# Substitutions in a minibinder against a thioesterase domain-containing protein

The target was a thioesterase domain-containing protein from the Terrabacteria group.

Target sequence: MTEIPGLDGVLGVEHVELTADRVVVRFTIGAQHLQPFGIPHGGTYCTVHESTASLAGQIWLGTQGIVVGTNNSTDFIRQAKVGDTITTTATPIHRGRTQQLWHLESVGPDGKLVAQGQVRLANLDQPVPPEMVAQFEGR

Starting binder: GRYVEYIVIFENEKGERRRLRVVVPDTESSVEFAEFLVAMIIRQLESKGFSVIDKTVRKIDREDR

The predicted pose of the binder on its target:
Amino acid sequence: MTEIPGLDGVLGVEHVELTADRVVVRFTIGAQHLQPFGIPHGGTYCTVHESTASLAGQIWLGTQGIVVGTNNSTDFIRQAKVGDTITTTATPIHRGRTQQLWHLESVGPDGKLVAQGQVRLANLDQPVPPEMVAQFEGR
Amino acid sequence: GRYVEYIVIFENEKGERRRLRVVVPDTESSVEFAEFLVAMIIRQLESKGFSVIDKTVRKIDREDR
Repeated sequence: MTEIPGLDGVLGVEHVELTADRVVVRFTIGAQHLQPFGIPHGGTYCTVHESTASLAGQIWLGTQGIVVGTNNSTDFIRQAKVGDTITTTATPIHRGRTQQLWHLESVGPDGKLVAQGQVRLANLDQPVPPEMVAQFEGR
Repeated sequence: GRYVEYIVIFENEKGERRRLRVVVPDTESSVEFAEFLVAMIIRQLESKGFSVIDKTVRKIDREDR
């Protein structure tokens, strides 16, 4: 498997920095990110915010459990255009035994905010499945 | 150190570079997960024409230092 699986791969998400306290990703607006009338779909930001926060929360939790999203609130601030590279950053608001809350900001190439919001995660008391490793190593 | 830091530098045939930084607590479970992530990202950038030209792994005392 030579691409990121699933929706992140379809959206062309690139990982820049992955730490327990901060995750940074990038993607470039193309046809796959547009709503039917040709402007960036708000759902693109919702999706990237969700995956970025989920990854950040999973890194913080380690292999002691599994994170799942339980709420996504995303505000759309400015319209980006085809060709813009968007940088999305997740930073923590709260990380506890059963839940996490993450702040998300997406900025355009000029550094101005295009979307922002919060993602809430639940920490499930389950081990990280072994098939997660196999999937990434190309089985 | 209290953390393990991975830094991976990539370069393509045009000389363009990418830098990946991954930092996790120095525990068996967190390092195991970091190895998954680093391996996945290396494969994705290689599929886009990049090659790894440097990879360092070190223990550090602070996540943002």

All structures were computed rather than measured, as was every verdict on whether a substitution strengthened, weakened or maintained binding.

## Step 1: I41V

In the binder's first helix, I41 rested against target H15 and L18. Trimming it to valine gave a predicted gain, and this design became the incumbent.

V41 kept only the H15 contact, while binder L20 now reached target L18 and binder F36 met target F136. The binder's E63 lost its contacts with target T19 and A20. Removing one carbon may have let the neighbouring hydrophobic side chains settle closer.

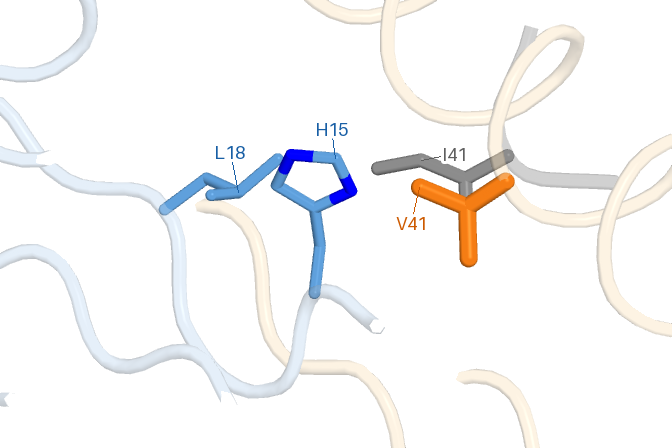
I41V beside target H15 and L18, with the old side chain in gray, the new one in orange and target residues in blue. Throughout, dashed lines are the polar contacts of just the one model drawn; the description keeps to bonds found in a majority of the models.

## Step 2: L37F

One helical turn away, binder L37 lay against target L18 and I59. With phenylalanine there, the design scored far below the incumbent.

The ring touched target L55 instead. Binder Q44 picked up target E3, but binder L20, E32 and F36 parted from target L18, F136 and M132, respectively. Such scattered losses suggested that the bulkier residue had displaced the helix.

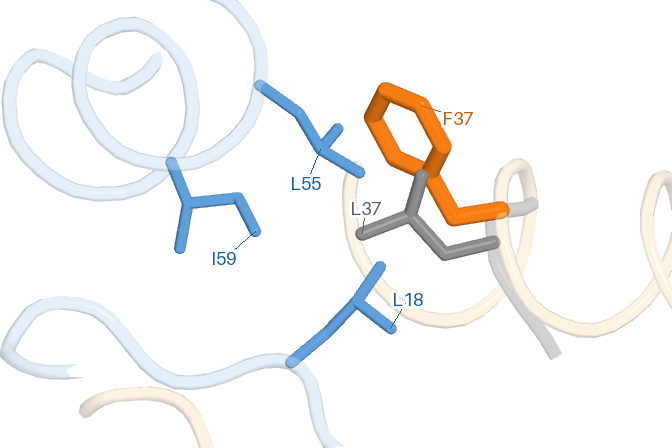
L37F among target L18, L55 and I59.

## Step 3: L20M

L20, on the binder's second strand, contacted target H15 and L18. The modelled interface deteriorated when methionine replaced it, so leucine stayed.

M20 only grazed target H15 and V16, and binder E32 lost target F136. A flexible, unbranched chain probably filled this space less snugly.

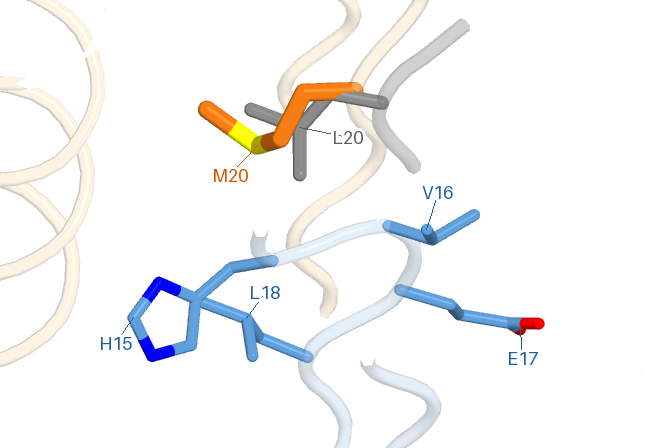
L20M alongside target H15, V16, E17 and L18.

## Step 4: Q44W

The binder's helical Q44 touched target I4 and hydrogen-bonded to the backbone of target V13. Tryptophan brought a predicted loss and was dropped.

W44 lay against target D8, G9 and H15, and a few contacts shifted elsewhere. The rigid indole may have fitted too awkwardly to repay the lost hydrogen bond.

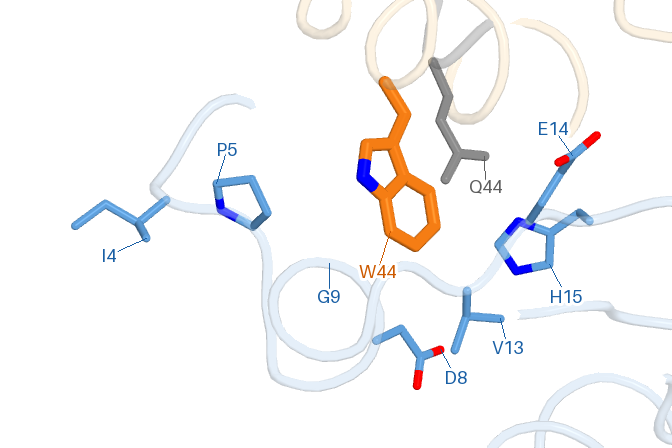
Q44W with target I4, D8, G9, V13 and H15.

## Step 5: L20F

Phenylalanine next replaced binder L20, the strand residue against target H15 and L18. The result was a large predicted loss.

F20 retained both partners and added target V16, while binder F33 gained target T63 and binder E32 lost target F136. These contacts did not explain so steep a fall, though together with L20M the result suggested a preference for leucine's shape.

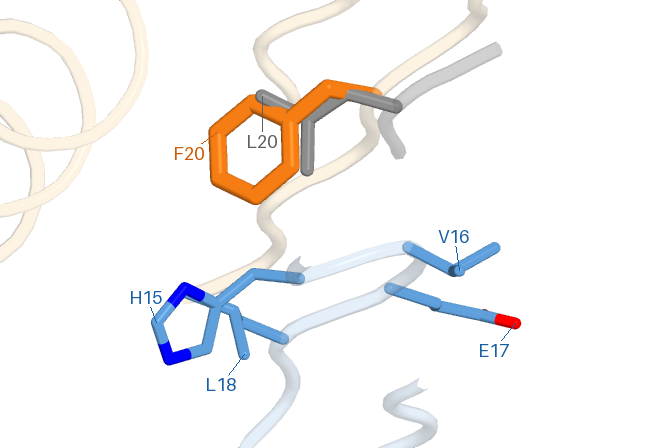
L20F next to target H15, V16, E17 and L18.

## Step 6: V22L and L37V

Binder V22, on the second strand, and L37, on the helix, shared target L18, with L37 also touching target I59. Enlarging the first to leucine and shrinking the second to valine produced a design that scored far below the incumbent.

The binder could not be placed reliably, leaving no new contacts to interpret. Moving bulk from helix to strand might have spoiled the fit around target L18, but neither substitution could be blamed individually.

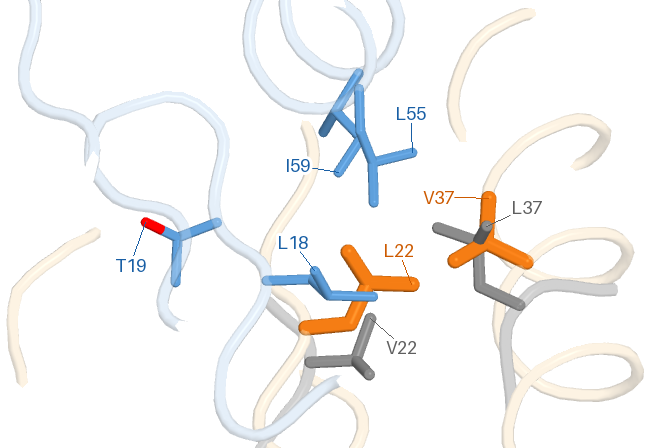
V22L and L37V with target L18, T19, L55 and I59.

## Step 7: E63P

E63, in a loop near the binder's C-terminus, sat against the similarly charged target D21. Proline left the modelled interface about as good as before and was not adopted.

P63 made only glancing contact with that aspartate. Either the repulsion mattered little, or relieving it was offset by lost packing.

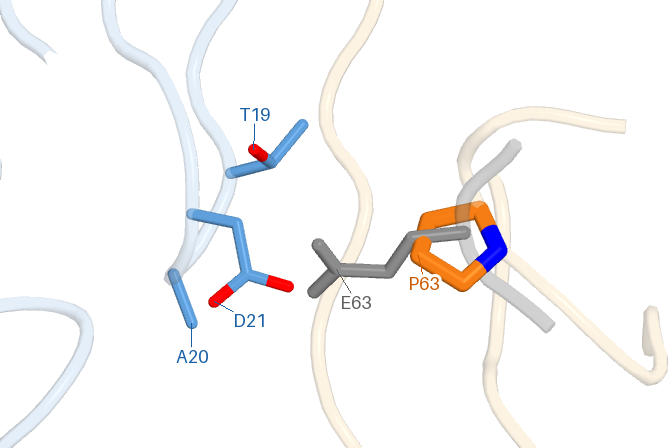
E63P near target T19, A20 and D21.

## Step 8: F33H

From the binder's helix, F33 nestled among target Q58, I59, M132 and F136. The histidine variant scored below the incumbent.

Of those partners, H33 kept only I59. A smaller, more polar ring seemed ill suited to spanning this largely hydrophobic patch.

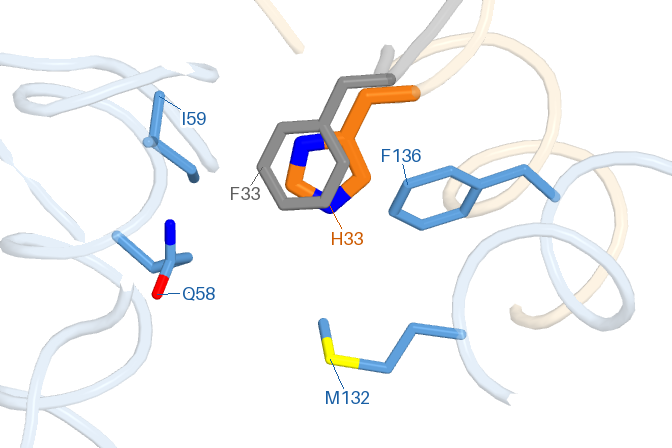
F33H among target Q58, I59, M132 and F136.

## Step 9: R21Y

Binder R21 paired its strand backbone with target V16 and L18 and formed a salt bridge to target E17. On substitution with tyrosine, the modelled interface deteriorated sharply.

The backbone hydrogen bonds survived, and the ring leaned on target E17 and T19. The missing charge pair was the likely cause, since neutral tyrosine could not reproduce it.

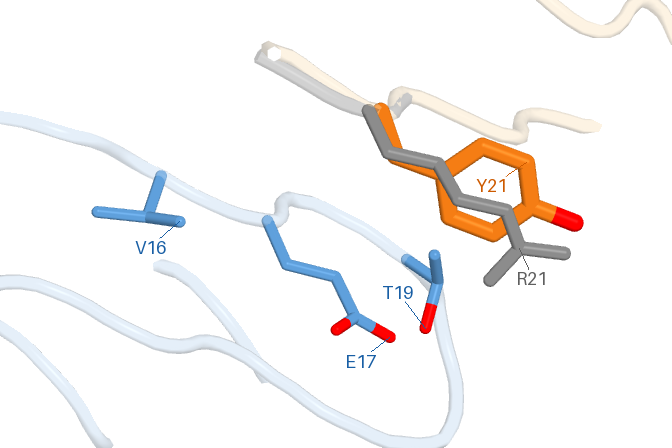
R21Y opposite target V16, E17 and T19.

## Step 10: V23I

Further along that strand, binder V23 made a main-chain hydrogen bond with target L18 and touched target T19. Isoleucine led to a predicted loss, so valine remained.

Both interactions persisted, and the contacts offered no explanation. Perhaps there was little room for the extra carbon.

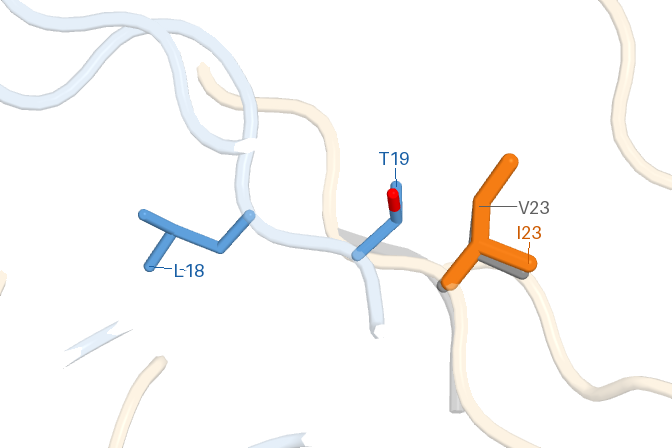
V23I beside target L18 and T19.

## Step 11: E32I

The binder's helical E32 lay against target F136. With isoleucine in its place, the design scored about level with the incumbent, which was retained.

I32 met the same ring, and binder E63 regained contacts with target T19 and A20. A more hydrophobic side chain apparently added little here.

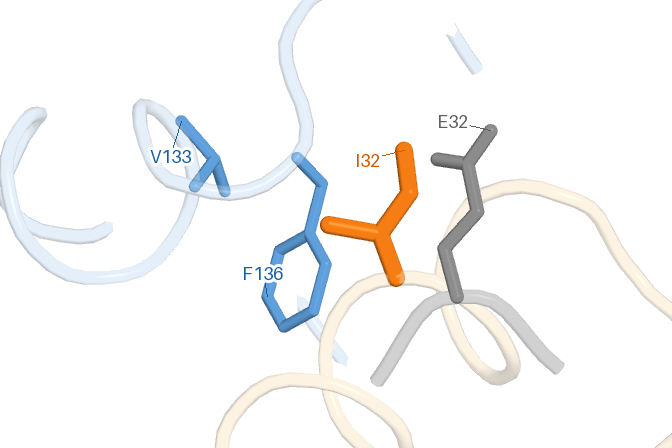
E32I with target V133 and F136.

## Step 12: S47R

Toward the helix's other end, binder S47 only brushed target E3. Arginine produced no appreciable predicted change and was not kept.

R47 skimmed target T2, E3 and I4, while binder E32 lost target F136. No salt bridge formed, possibly because the target's N-terminal segment was too mobile.

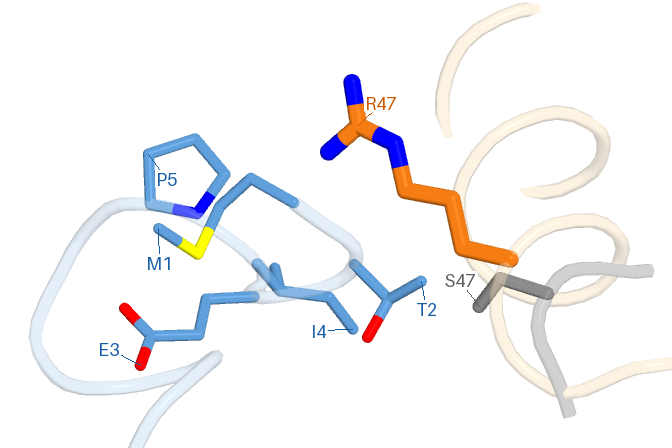
S47R near target residues M1 through P5.

## Step 13: K48R

The adjacent binder residue, K48, made faint contact with target G12 and E14. The arginine variant scored above the incumbent and replaced it, carrying I41V along.

R48 settled against target G12 and hydrogen-bonded to the backbone of target V13, and binder E63 recovered its bond to target A20. With the charge unchanged, the benefit probably came from the guanidinium group's reach and hydrogen-bonding geometry.

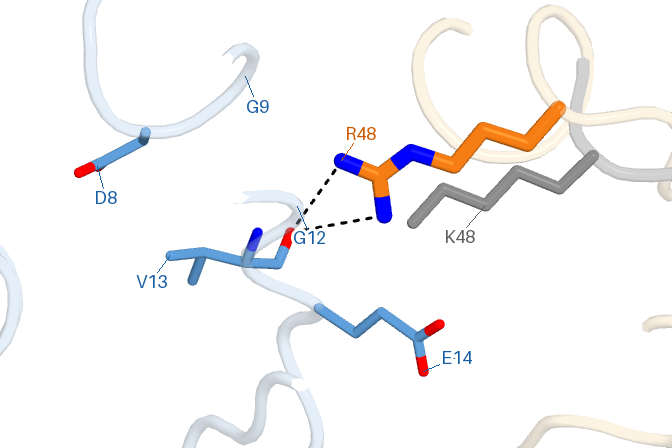
K48R with target D8, G9, G12, V13 and E14.

## Step 14: S47A

In the new incumbent, binder S47 rested on target E3. Alanine brought neither a clear predicted gain nor a loss, and serine stayed.

A47 scarcely reached that glutamate. Since serine, arginine and alanine fared alike, this position seemed to contribute little.

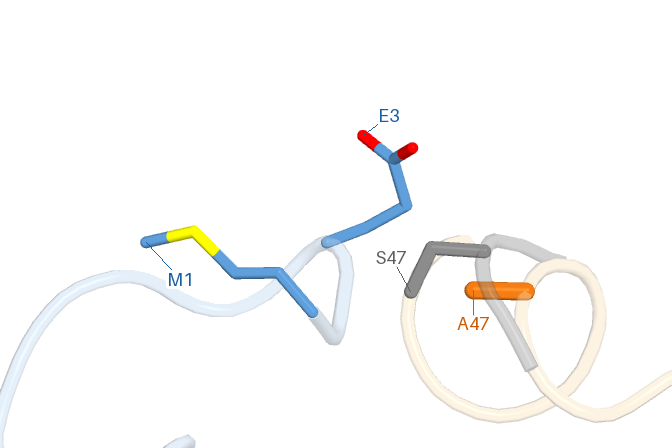
S47A beside target M1 and E3.

## Step 15: V41I and Q44M

Binder V41 touched target H15, while binder Q44 hydrogen-bonded to that histidine and to the backbone of target V13. With isoleucine restored at 41 and methionine placed at 44, the modelled interface deteriorated, and the pair was discarded.

Both new side chains contacted target H15, and M44 also reached target I4, but glutamine's hydrogen bonds were gone. Binder L37 shifted from target L18 to L55. Crowding by I41 would have been consistent with step 1, although the two effects were not separated.

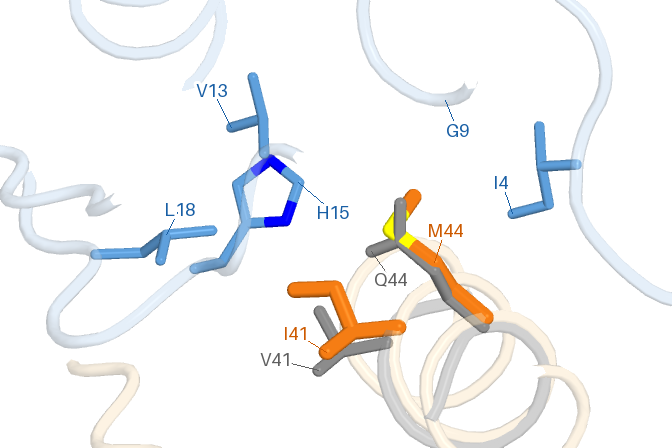
V41I and Q44M with target I4, G9, V13, H15 and L18.

## Step 16: Q44M and L45E

Methionine again replaced binder Q44, the hydrogen-bonding partner of target V13 and H15, while glutamate replaced its helical neighbour L45, which had no consistent target contact. The modelled interface improved, and both substitutions entered the incumbent.

M44 lay against target D8 and H15, E45 lightly touched target E14, and binder F36 gained target E131. Methionine may have packed better alongside the smaller V41. The contacts showed no obvious benefit from E45, which approached another acid, but neither substitution was tested alone, so the credit belonged to the pair.

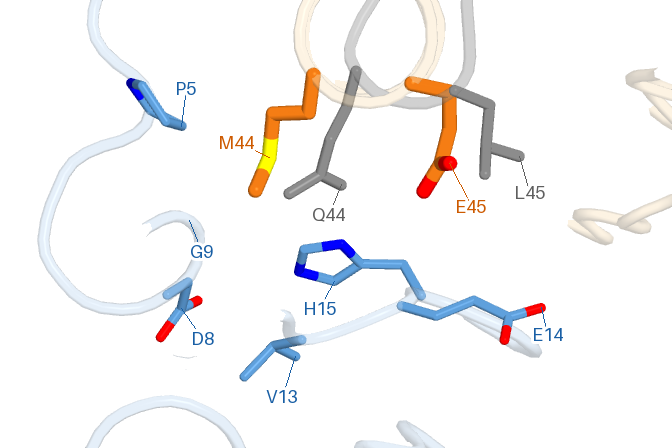
Q44M and L45E with target D8, G9, V13, E14 and H15.

## The design with I41V, Q44M, L45E and K48R

The best design overall carried these four substitutions and scored far above the starting binder, with a confidently predicted interface.

Final binder: GRYVEYIVIFENEKGERRRLRVVVPDTESSVEFAEFLVAMVIRMEESRGFSVIDKTVRKIDREDR

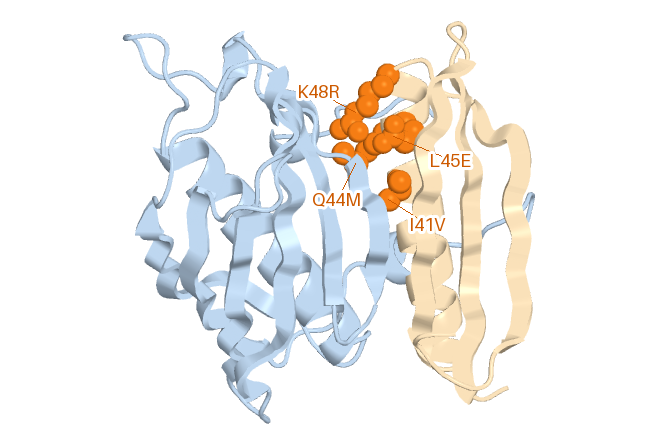
The whole final complex, with the target in pale blue, the binder in pale orange and side chains that differ from the start as orange spheres.

## What the predictions favored

The predictions favored a binder strand paired with the backbone of target V16 and L18. On that strand, they preferred leucine at 20, compact valine at 23, and arginine at 21 for its salt bridge to target E17. In the final model, binder V22 also covered target L18, and binder R18 formed a salt bridge with target E14, though neither was probed alone.

On the binder's helix, the models favored hydrophobic side chains of closely matched size: phenylalanine at 33 against target Q58, I59 and M132, leucine at 37 against target I59, and valine at 41 against target H15. Arginine at 48 suited the backbone of target V13, while methionine at 44 was favored only in the company of binder V41 and E45. Binder positions 32, 47 and 63 were indifferent to the substitutions tried.

The binder changes to avoid, by these predictions, were aromatic rings at 20, 37 or 44, methionine at 20, isoleucine at 23 or 41, histidine at 33, V22L combined with L37V, and exchanging the charged R21 for tyrosine.